Side-chain changes in an antibody Fv designed against a helix-turn-helix regulator

The target was a helix-turn-helix transcriptional regulator from Flavobacteriales, or possibly one domain of it.

Target sequence: MNVVQNIKEIRTAKGINQDVIAEALSVDIAVISKIENGKRELKVNELSKIANCLGVDILYLFTYPKVFVDKESLPPNNDKISVTFEISPDKREHLLKLITGK

Starting Fv, numbered sequentially along each chain: VH: QVQLVQSGAEVKKPGASVKVSCKASGYTFTKHFISWVRQAPGQGIEWMGWILPLNDYANYAQKVQGRVTMTTDRSTSTAYMDLRSLRSDDTAVYYCARSGSSSKKSSYSSRGLAVWGQGTTVTVSS VL: DVVMTQSPLSLPVTLGQPASISCRSSQSLVSEDGNNYLNWFQQRPGQSPRRLIYKVSNRDSGVPDRFSGSGSGTDFTLKISRVEAEDVGFYYCMQNLELPYTFGGGTKVEIK

This is the structural model for those sequences.
Amino acid sequence: MNVVQNIKEIRTAKGINQDVIAEALSVDIAVISKIENGKRELKVNELSKIANCLGVDILYLFTYPKVFVDKESLPPNNDKISVTFEISPDKREHLLKLITGK
Amino acid sequence: QVQLVQSGAEVKKPGASVKVSCKASGYTFTKHFISWVRQAPGQGIEWMGWILPLNDYANYAQKVQGRVTMTTDRSTSTAYMDLRSLRSDDTAVYYCARSGSSSKKSSYSSRGLAVWGQGTTVTVSS
Amino acid sequence: DVVMTQSPLSLPVTLGQPASISCRSSQSLVSEDGNNYLNWFQQRPGQSPRRLIYKVSNRDSGVPDRFSGSGSGTDFTLKISRVEAEDVGFYYCMQNLELPYTFGGGTKVEIK
Repeated sequence: MNVVQNIKEIRTAKGINQDVIAEALSVDIAVISKIENGKRELKVNELSKIANCLGVDILYLFTYPKVFVDKESLPPNNDKISVTFEISPDKREHLLKLITGK
Repeated sequence: QVQLVQSGAEVKKPGASVKVSCKASGYTFTKHFISWVRQAPGQGIEWMGWILPLNDYANYAQKVQGRVTMTTDRSTSTAYMDLRSLRSDDTAVYYCARSGSSSKKSSYSSRGLAVWGQGTTVTVSS
Repeated sequence: DVVMTQSPLSLPVTLGQPASISCRSSQSLVSEDGNNYLNWFQQRPGQSPRRLIYKVSNRDSGVPDRFSGSGSGTDFTLKISRVEAEDVGFYYCMQNLELPYTFGGGTKVEIK
């Protein structure tokens, strides 16, 4: 589990520049580069600010690329519900049958 | 050109609310914080809070906490500041401002309030 | 909150002469990165503020080189080497080390 690498991958995939995180942490952009390259320790109080900048749950910084959903936390008024599973390719047909009721 | 264009002047009575808009152009709207500040007549400048349009992540100054809501509409690249329960001491010019540099040089890091809207006068009077 | 104190409040200057504005913060503005997060803004009559300087001494694009900033820790200075008529207006320092961002009370520069 490499939170620093996960942060870099999530940020890059979303096209978010390091300067957004730098503003939220009140540091120069060079500090964000050092964090992402393992040259500066990531502080615990910075994790929630980083997660907010990336638009993800703080737990996702640890679990990336896996997404876990608590059924009780799903909003009842959400027009869409997204659920993500980690499955092997050979289980794909089984999952599709379950979802479609075939 | 990076540009922030605000809605027009407003006259309100105490107890009402006001919603000021700030339309952004010339950059990727979702990738920069937008701050809101105000300047009362003959007084200094007060930072009210900021919002990140990507996900509406916002922080508010404690003095306006509970009365202010900042939102965005990404489809129109517009930020909004909604101030409720207006009092006469809310009379001010309200500015939106974006962080970063007004320069085209992307390699230098700058924080703070580099680009400002033209201001929106809000007058609260009986 | 970080309190920013400017002096003088009013600064009448002779055209072509230097001007100096002081800003003091209630706590150090030094970040872990060694930078001081202190900015200077100009507000001409009837206009929005314009950022002149960020991180103490870095001029924004298009800002004349007669404007310079210096200082560290809690004490900072904006200098105008040769005041021009267009420099009339209010000047504000601002810290962006921690939220809420806070401004000095302003200095009015006018030609005497």

All structures and outcomes described here were computed from predicted models of the binding interface, not measured.

Trial 1 made VH p.Phe33Ile + p.Leu54Ile in the starting Fv, the initial parent sequence. VH Phe33 lay against target Val20, Glu23 and Ala24, and VH Leu54 against target Ile16. When introduced into this binder, the pair was predicted to impair binding severely. VH Ile54 kept its contact, but VH Ile33 no longer reached target Ala24, suggesting that the smaller side chain covered this helix less well.

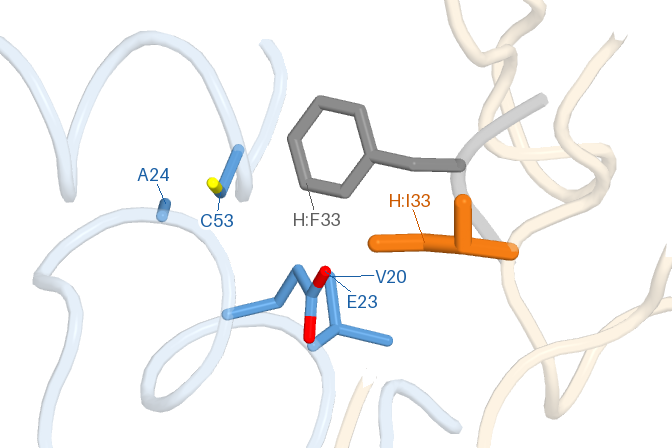
VH p.Phe33Ile is shown with the old side chain in gray, the new in orange, and target Val20, Glu23, Ala24 and Cys53 in blue. Only one of the repeated predictions is pictured each time, with dashes for its possible hydrogen bonds; the text goes by what most predictions agree on, which may be fewer bonds.

Trial 2 combined VH p.Phe33Trp + p.Leu52Trp + VL p.Tyr101Arg. Alongside VH Phe33, VH Leu52 contacted target Val20 and Cys53, while VL Tyr101 hydrogen-bonded to target Glu23. The variant was expected to bind more weakly than the parent sequence. Both tryptophans formed hydrogen bonds to the target backbone, but target Glu23 lost its packing with VH position 33, its bond to VL position 101 and its salt bridge with VH Arg111. Together, these losses probably outweighed the gains.

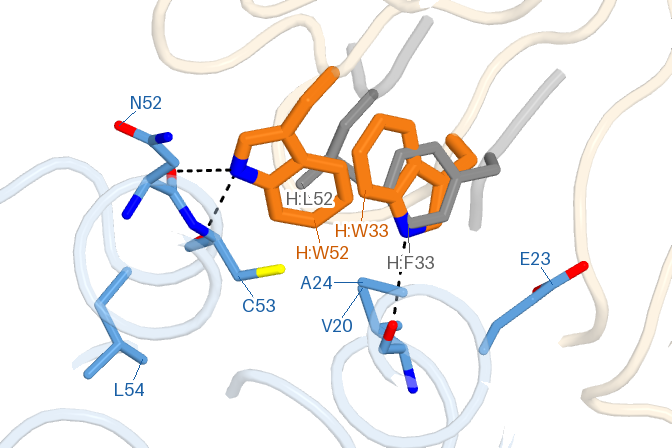
VH p.Phe33Trp + p.Leu52Trp appears with target Val20, Glu23, Ala24 and Cys53.

Trial 3 introduced VH p.Leu52Val + VL p.Ser31Pro, replacing the leucine on target Val20 and Cys53 and a serine that grazed target Ser26 and Val27. Against the parent sequence, the variant lost heavily on predicted affinity. No reliable binding arrangement emerged, so reduced hydrophobic reach and a proline-distorted loop remained only possible explanations.

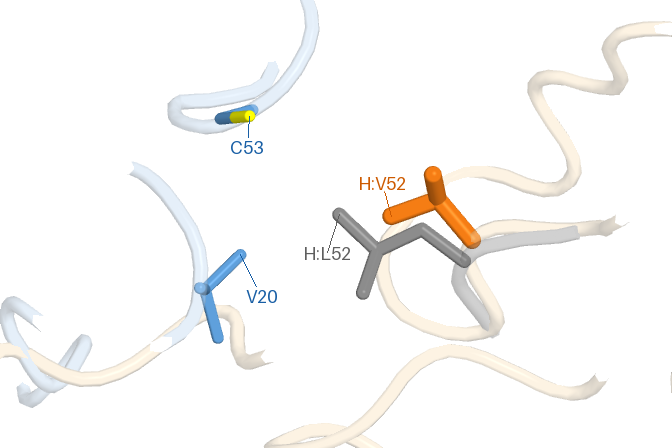
VH p.Leu52Val is overlaid on the earlier design's pose, beside target Val20 and Cys53.

Trial 4 tested VL p.Asp33Ser + p.Tyr101Phe. VL Asp33 touched target Asp28 and Val31 and bonded to the backbone of the former; the tyrosine bonded to target Glu23. The model suggested that the pair left recognition essentially unaffected. VL Ser33 hydrogen-bonded to target Asp28, while VL Phe101, lacking a hydroxyl, made no lasting contact. A new bond from VH Ser99 to target Glu23 may have compensated. Neither change was kept.

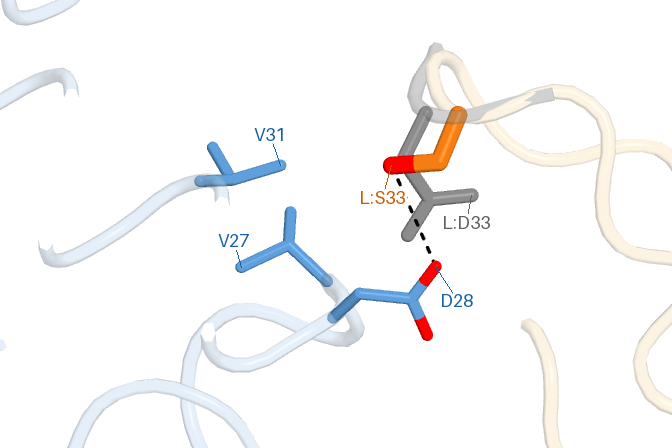
VL p.Asp33Ser is drawn with target Val27, Asp28 and Val31.

Trial 5 made VH p.Tyr57Lys + VL p.Glu98Gln. The tyrosine rested on target Asn52, and the glutamate only brushed target Ser26. With these changes, the modelled complex seemed far more loosely bound. The Fv could not be placed with confidence; loss of the aromatic surface was a plausible cause, but was not tested alone.

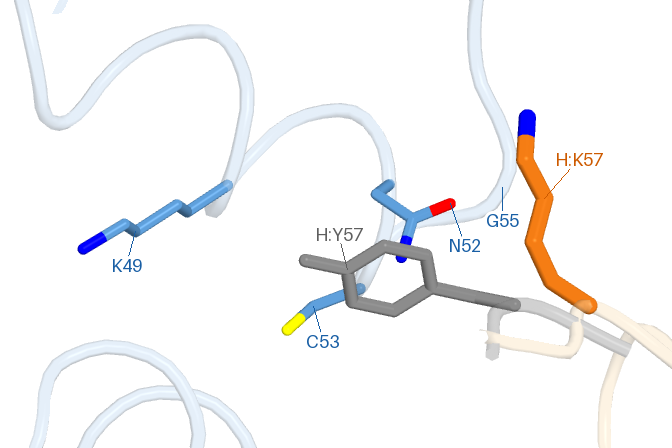
VH p.Tyr57Lys is shown with target Lys49, Asn52, Cys53 and Gly55.

Trial 6 paired VH p.Asn55Arg + VL p.Ser31Ile. The asparagine hydrogen-bonded to the backbone of target Asn52 and lay against target Gly55, while the serine skimmed target Ser26 and Val27. What the pair produced was much weaker predicted binding. No dependable pose was found, perhaps because arginine was too long for a position so close to the target backbone.

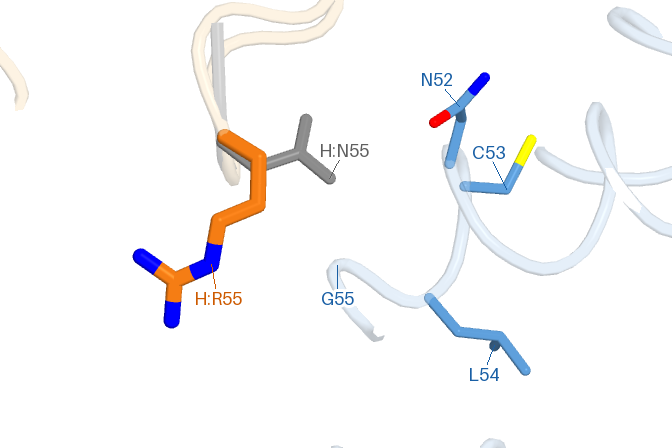
VH p.Asn55Arg is overlaid on the earlier design's pose, near target Asn52 through Gly55.

Trial 7 made VH p.Asn55Leu + VL p.Tyr37Phe, replacing the same asparagine and a tyrosine that touched target Val27 and bonded to the backbone of target Asp28. In this binder, the changes were predicted to impair binding greatly. The binding geometry was uncertain. Neither new side chain could form hydrogen bonds, which may have removed a polar anchor from each chain.

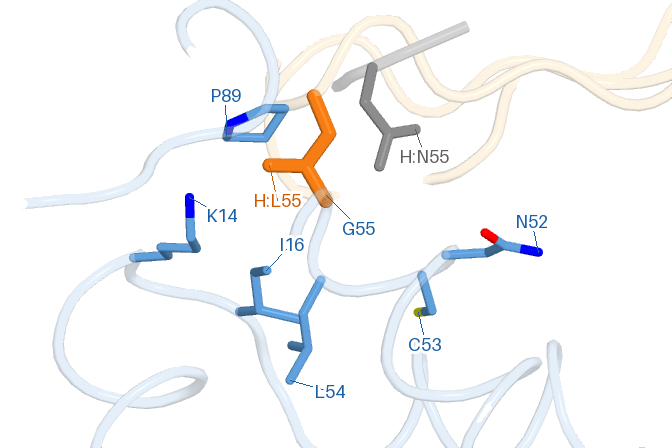
VH p.Asn55Leu appears with target residues including Ile16, Asn52, Cys53 and Gly55.

Trial 8 tested VH p.Ser109Asp + VL p.Tyr37Arg. The serine lightly touched target Asp28 and Ile29, and the tyrosine engaged target Val27 and Asp28. The variant was expected to bind about as tightly as the parent sequence, which was retained. VH Asp109 made no persistent contact, but VL Arg37 kept the packing on target Val27 and formed a salt bridge with target Asp28. Arginine, another hydrogen-bond donor, apparently could stand in for tyrosine.

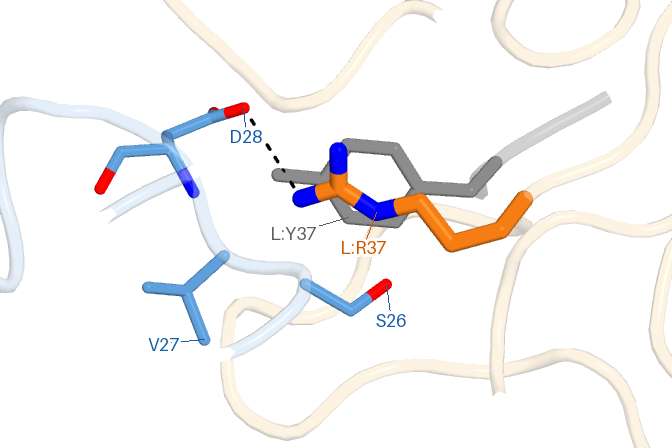
VL p.Tyr37Arg is drawn beside target Ser26, Val27 and Asp28.

Trial 9 combined VH p.Trp50Leu + p.Ser99Lys + VL p.Asn35Ala. The tryptophan covered target Glu23 and Ala24, the serine met target Glu23, and the asparagine grazed target Asp28. The variant lost to the parent sequence by a wide margin on computed affinity. Without a trustworthy pose, the cause was unclear, although removing the broad indole ring or crowding in a lysine could have disrupted the fit.

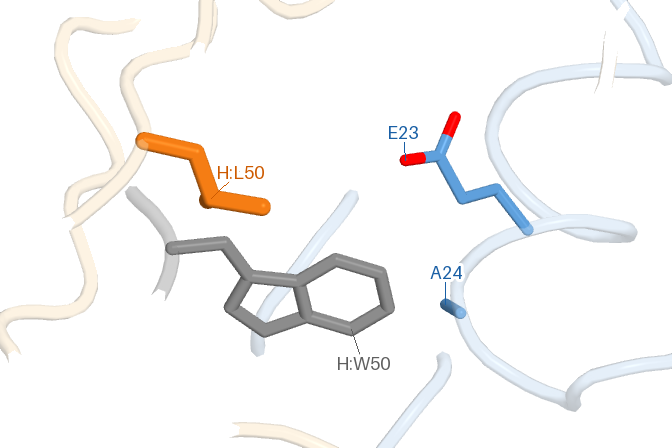
VH p.Trp50Leu is shown with target Glu23 and Ala24.

Trial 10 introduced VH p.Leu52Ser + VL p.Ser31Glu + p.Glu32Asp. The leucine contacted target Val20 and Cys53, and the serine lay at the edge of target Ser26 and Val27. VL Glu32 touched target Val27 and formed salt bridges with target Arg40 and Lys43, close to target Glu46. The model suggested that these changes strongly hindered recognition. It settled on no clear arrangement; lost hydrophobic packing and extra negative charge near acidic target residues were both candidate causes.

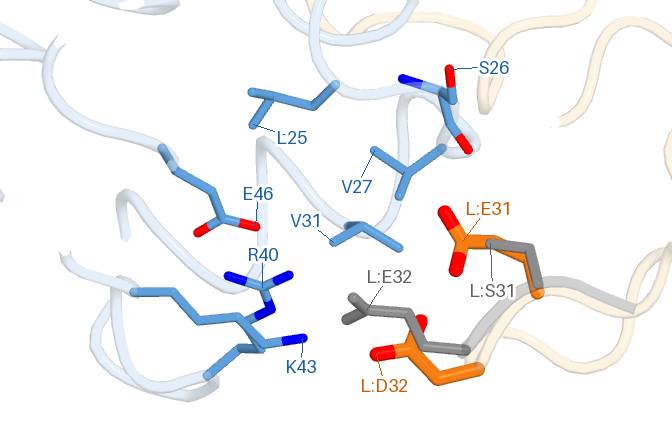
VL p.Ser31Glu + p.Glu32Asp is overlaid on the earlier design's pose, near target Ser26, Val27, Arg40, Lys43 and Glu46.

Trial 11 made VH p.Ser99His + VL p.Lys55Phe. The serine touched target Glu23, and the lysine formed a salt bridge with target Asp28. With this pair, the modelled complex seemed more tightly bound, and the variant became the parent sequence. VH His99 both lay against and hydrogen-bonded to target Glu23, whereas VL Phe55 had no stable contact. VH Asn55 and Tyr57 also gained contacts with target Cys53, though VH Leu52 lost its own. Histidine's longer reach toward the carboxylate offered a likely explanation, but neither change was isolated.

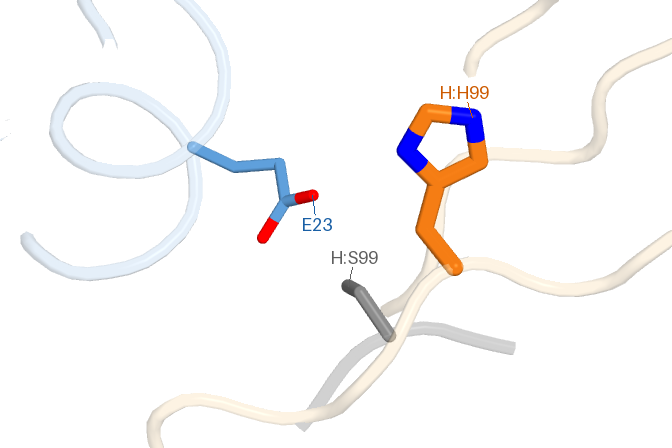
VH p.Ser99His appears beside target Glu23.

Trial 12 tested VH p.Ser103Tyr + p.Ser106His, at CDR-H3 positions with no lasting target contact. What these changes produced was essentially unaltered predicted binding, and they were not kept. VH Tyr103 just reached target Ile29 and VH His106 remained unengaged, so the added bulk probably buried little surface.

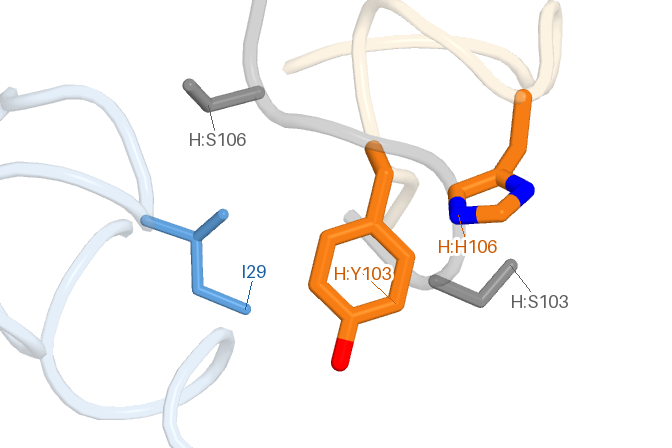
VH p.Ser103Tyr + p.Ser106His is shown with target Ile29, with the old binder overlaid on the new pose.

Trial 13 paired VH p.Arg111Gly + VL p.Asp33Phe. The arginine touched target Ala22, formed a salt bridge with target Glu23 and bonded to the backbone of target Val27. The aspartate contacted target Val27 and Asp28. Introduced together, the changes were predicted to impair binding. VL Phe33 spread across target Asp28, Ala30, Val31 and Lys34, but VH Gly111 scarcely reached target Glu23. Losing the long arginine side chain probably cost more than the new ring supplied.

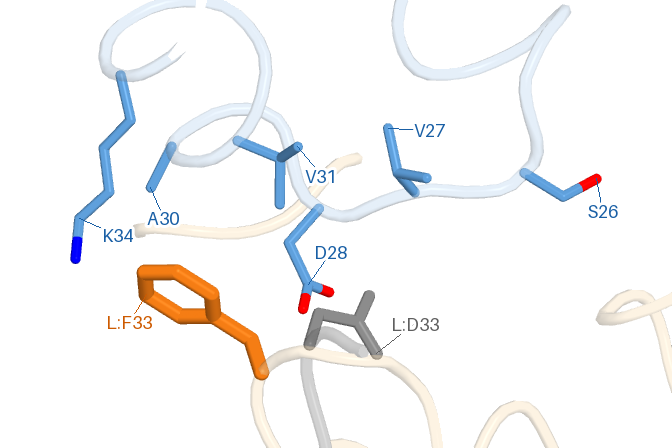
VL p.Asp33Phe is drawn with target residues including Asp28, Ala30, Val31 and Lys34.

Trial 14 combined VH p.Lys31Ser + p.Ser107Gly + VL p.Asp33Val. The lysine brushed target Val20, VH Ser107 had no regular partner, and the aspartate lay against target Val27 and Asp28, bonding to the latter's backbone. The variant was expected to bind more tightly than the parent sequence, and replaced it. VL Val33 rested on target Asp28, which gained hydrogen bonds from VL Ser31 and Asn35; the two VH positions gained no contacts. Removing a negative charge beside target Asp28 may have helped, although the three changes were not separated. The gain came despite loss of the salt bridge between VH Arg111 and target Glu23.

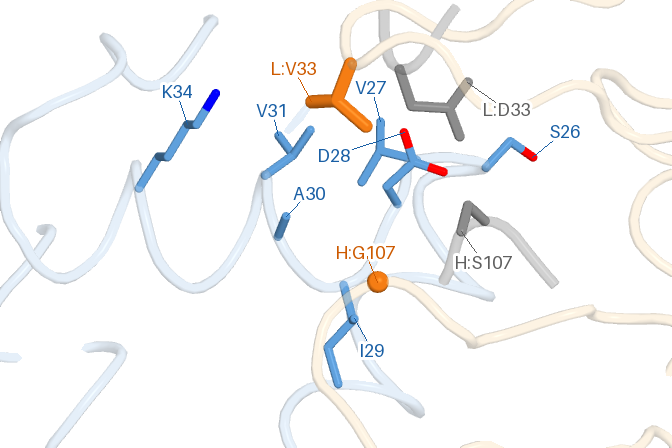
VH p.Ser107Gly + VL p.Asp33Val appears with target Ser26 through Val31 and Lys34.

Trial 15 made VH p.Phe33Leu + p.Leu54Lys + p.Tyr57Phe. The phenylalanine covered target Val20, Glu23 and Ala24, the leucine met target Ile16, and the tyrosine lay on target Asn52 and Cys53. Against the parent sequence, the variant lost on predicted affinity. VH Lys54 and Phe57 preserved the earlier contacts, but VH Leu33 retained only target Glu23. As with isoleucine, poorer coverage of the helix was the likely weakness.

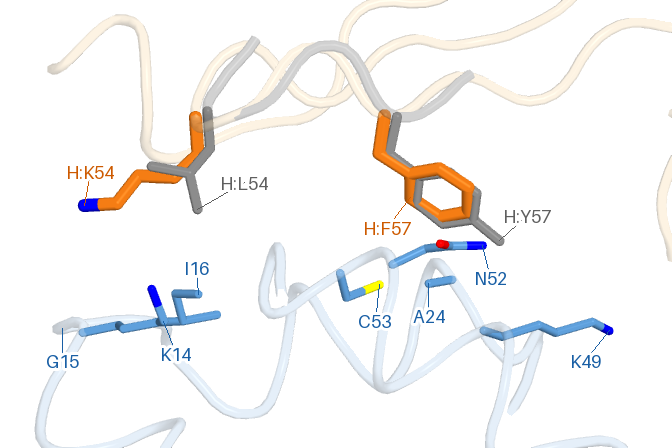
VH p.Leu54Lys + p.Tyr57Phe is shown with target residues including Ile16, Asn52 and Cys53.

Trial 16 introduced VH p.Pro53Thr + VL p.Leu97Val. The proline had no consistent target contact, and the leucine by then only grazed target Ser26. The model suggested that the pair enhanced recognition, and both changes were carried into the parent sequence. Neither new residue gained a partner, so the contacts did not explain the improvement.

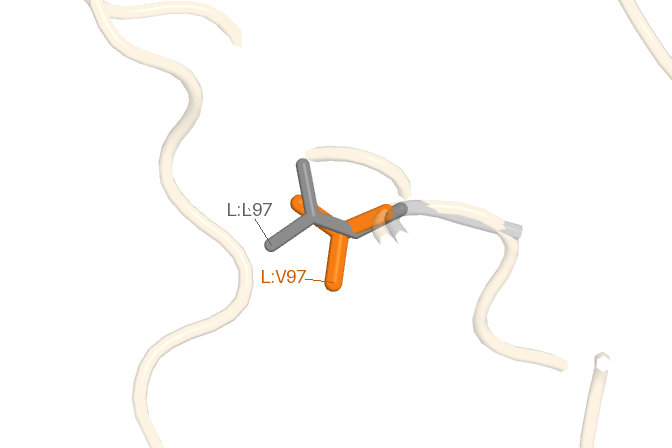
VL p.Leu97Val is shown with no target residue close enough to be drawn.

Trial 17 tested VH p.Ser109Tyr + VL p.Tyr37Glu + p.Phe55Lys. Of the old residues, only VL Tyr37 steadily engaged the target, touching and hydrogen-bonding to its Asp28. With these changes, the modelled complex seemed about as tightly bound, and the parent sequence stood. VL Glu37 put a like charge beside target Asp28, while VL Lys55 restored a salt bridge to it and VH Tyr109 reached target Asp19 and Ile29. These gains may have offset the repulsion.

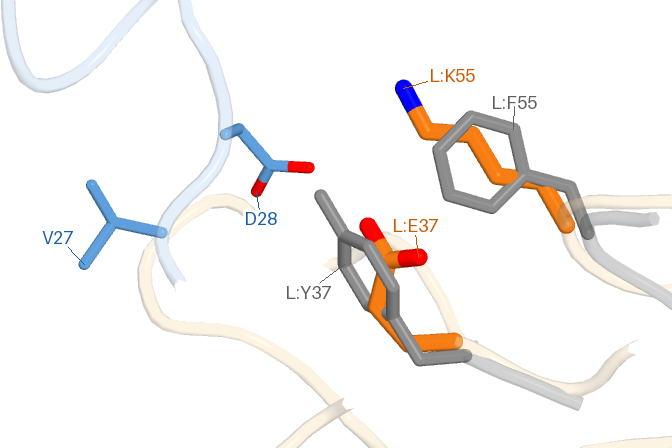
VL p.Tyr37Glu + p.Phe55Lys is drawn with target Val27 and Asp28.

Trial 18 paired VH p.Ser102Tyr + VL p.Tyr37Glu. The serine made slight contact with target Asp19, and VL Tyr37 bonded to target Asp28. What this pair produced was weaker predicted binding. VH Tyr102 lay against target Asp19 and Ile29, but VL Glu37 again sat close to target Asp28. This time no lysine occupied VL position 55, which may have left the repulsion uncompensated.

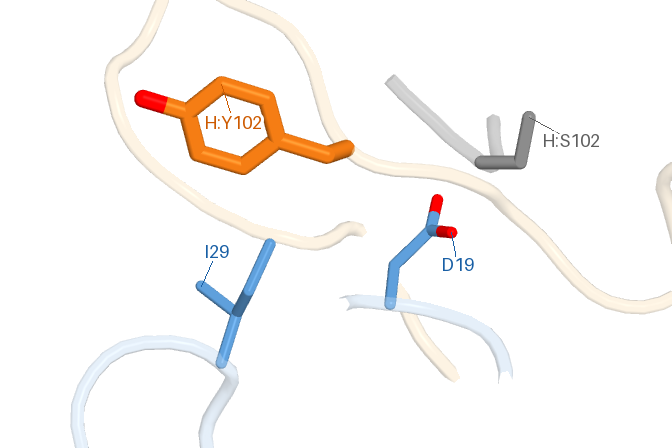
VH p.Ser102Tyr is shown with target Asp19 and Ile29, with the old binder overlaid on the new pose.

The best design overall came from trial 16 and carried VH p.Lys31Ser + p.Pro53Thr + p.Ser99His + p.Ser107Gly + VL p.Asp33Val + p.Lys55Phe + p.Leu97Val. It was predicted to bind far better than the starting Fv, with a confidently modelled interface.

Final sequence: VH: QVQLVQSGAEVKKPGASVKVSCKASGYTFTSHFISWVRQAPGQGIEWMGWILTLNDYANYAQKVQGRVTMTTDRSTSTAYMDLRSLRSDDTAVYYCARHGSSSKKSGYSSRGLAVWGQGTTVTVSS VL: DVVMTQSPLSLPVTLGQPASISCRSSQSLVSEVGNNYLNWFQQRPGQSPRRLIYFVSNRDSGVPDRFSGSGSGTDFTLKISRVEAEDVGFYYCMQNVELPYTFGGGTKVEIK

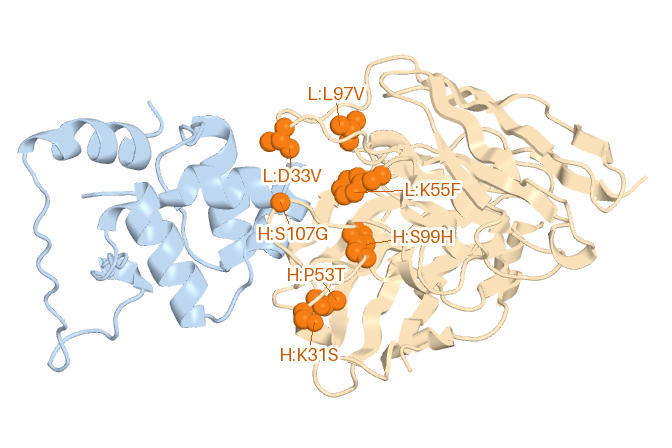
The final complex is shown with the target in pale blue, the binder in pale orange and side chains that differ from the start as orange spheres.

Taken together, the predictions favored a binder that covered target Val20, Glu23 and Ala24 with aromatic and aliphatic side chains, here VH Phe33, Trp50 and Leu52, with VH Leu54 on target Ile16. They favored a hydrogen-bond donor, VH His99, at target Glu23, and the long VH Arg111 reaching along to target Ser26, although its salt bridge appeared dispensable. At target Asn52 and Cys53, the preferred partners were a compact amide for backbone hydrogen bonds, VH Asn55, and an aromatic ring, VH Tyr57. Target Asp28 was best served by the neutral donors VL Ser31, Asn35 and Tyr37 beside an uncharged VL Val33, while the acidic VL Glu32 paired with target Arg40.

Because every trial combined changes, each preference remained an inference. Within that limit, the predictions argued against shrinking VH positions 33, 50, 52 or 111, replacing VH Asn55 with a long or nonpolar residue, removing the ring at VH position 57, and placing uncompensated negative charge beside target Asp28.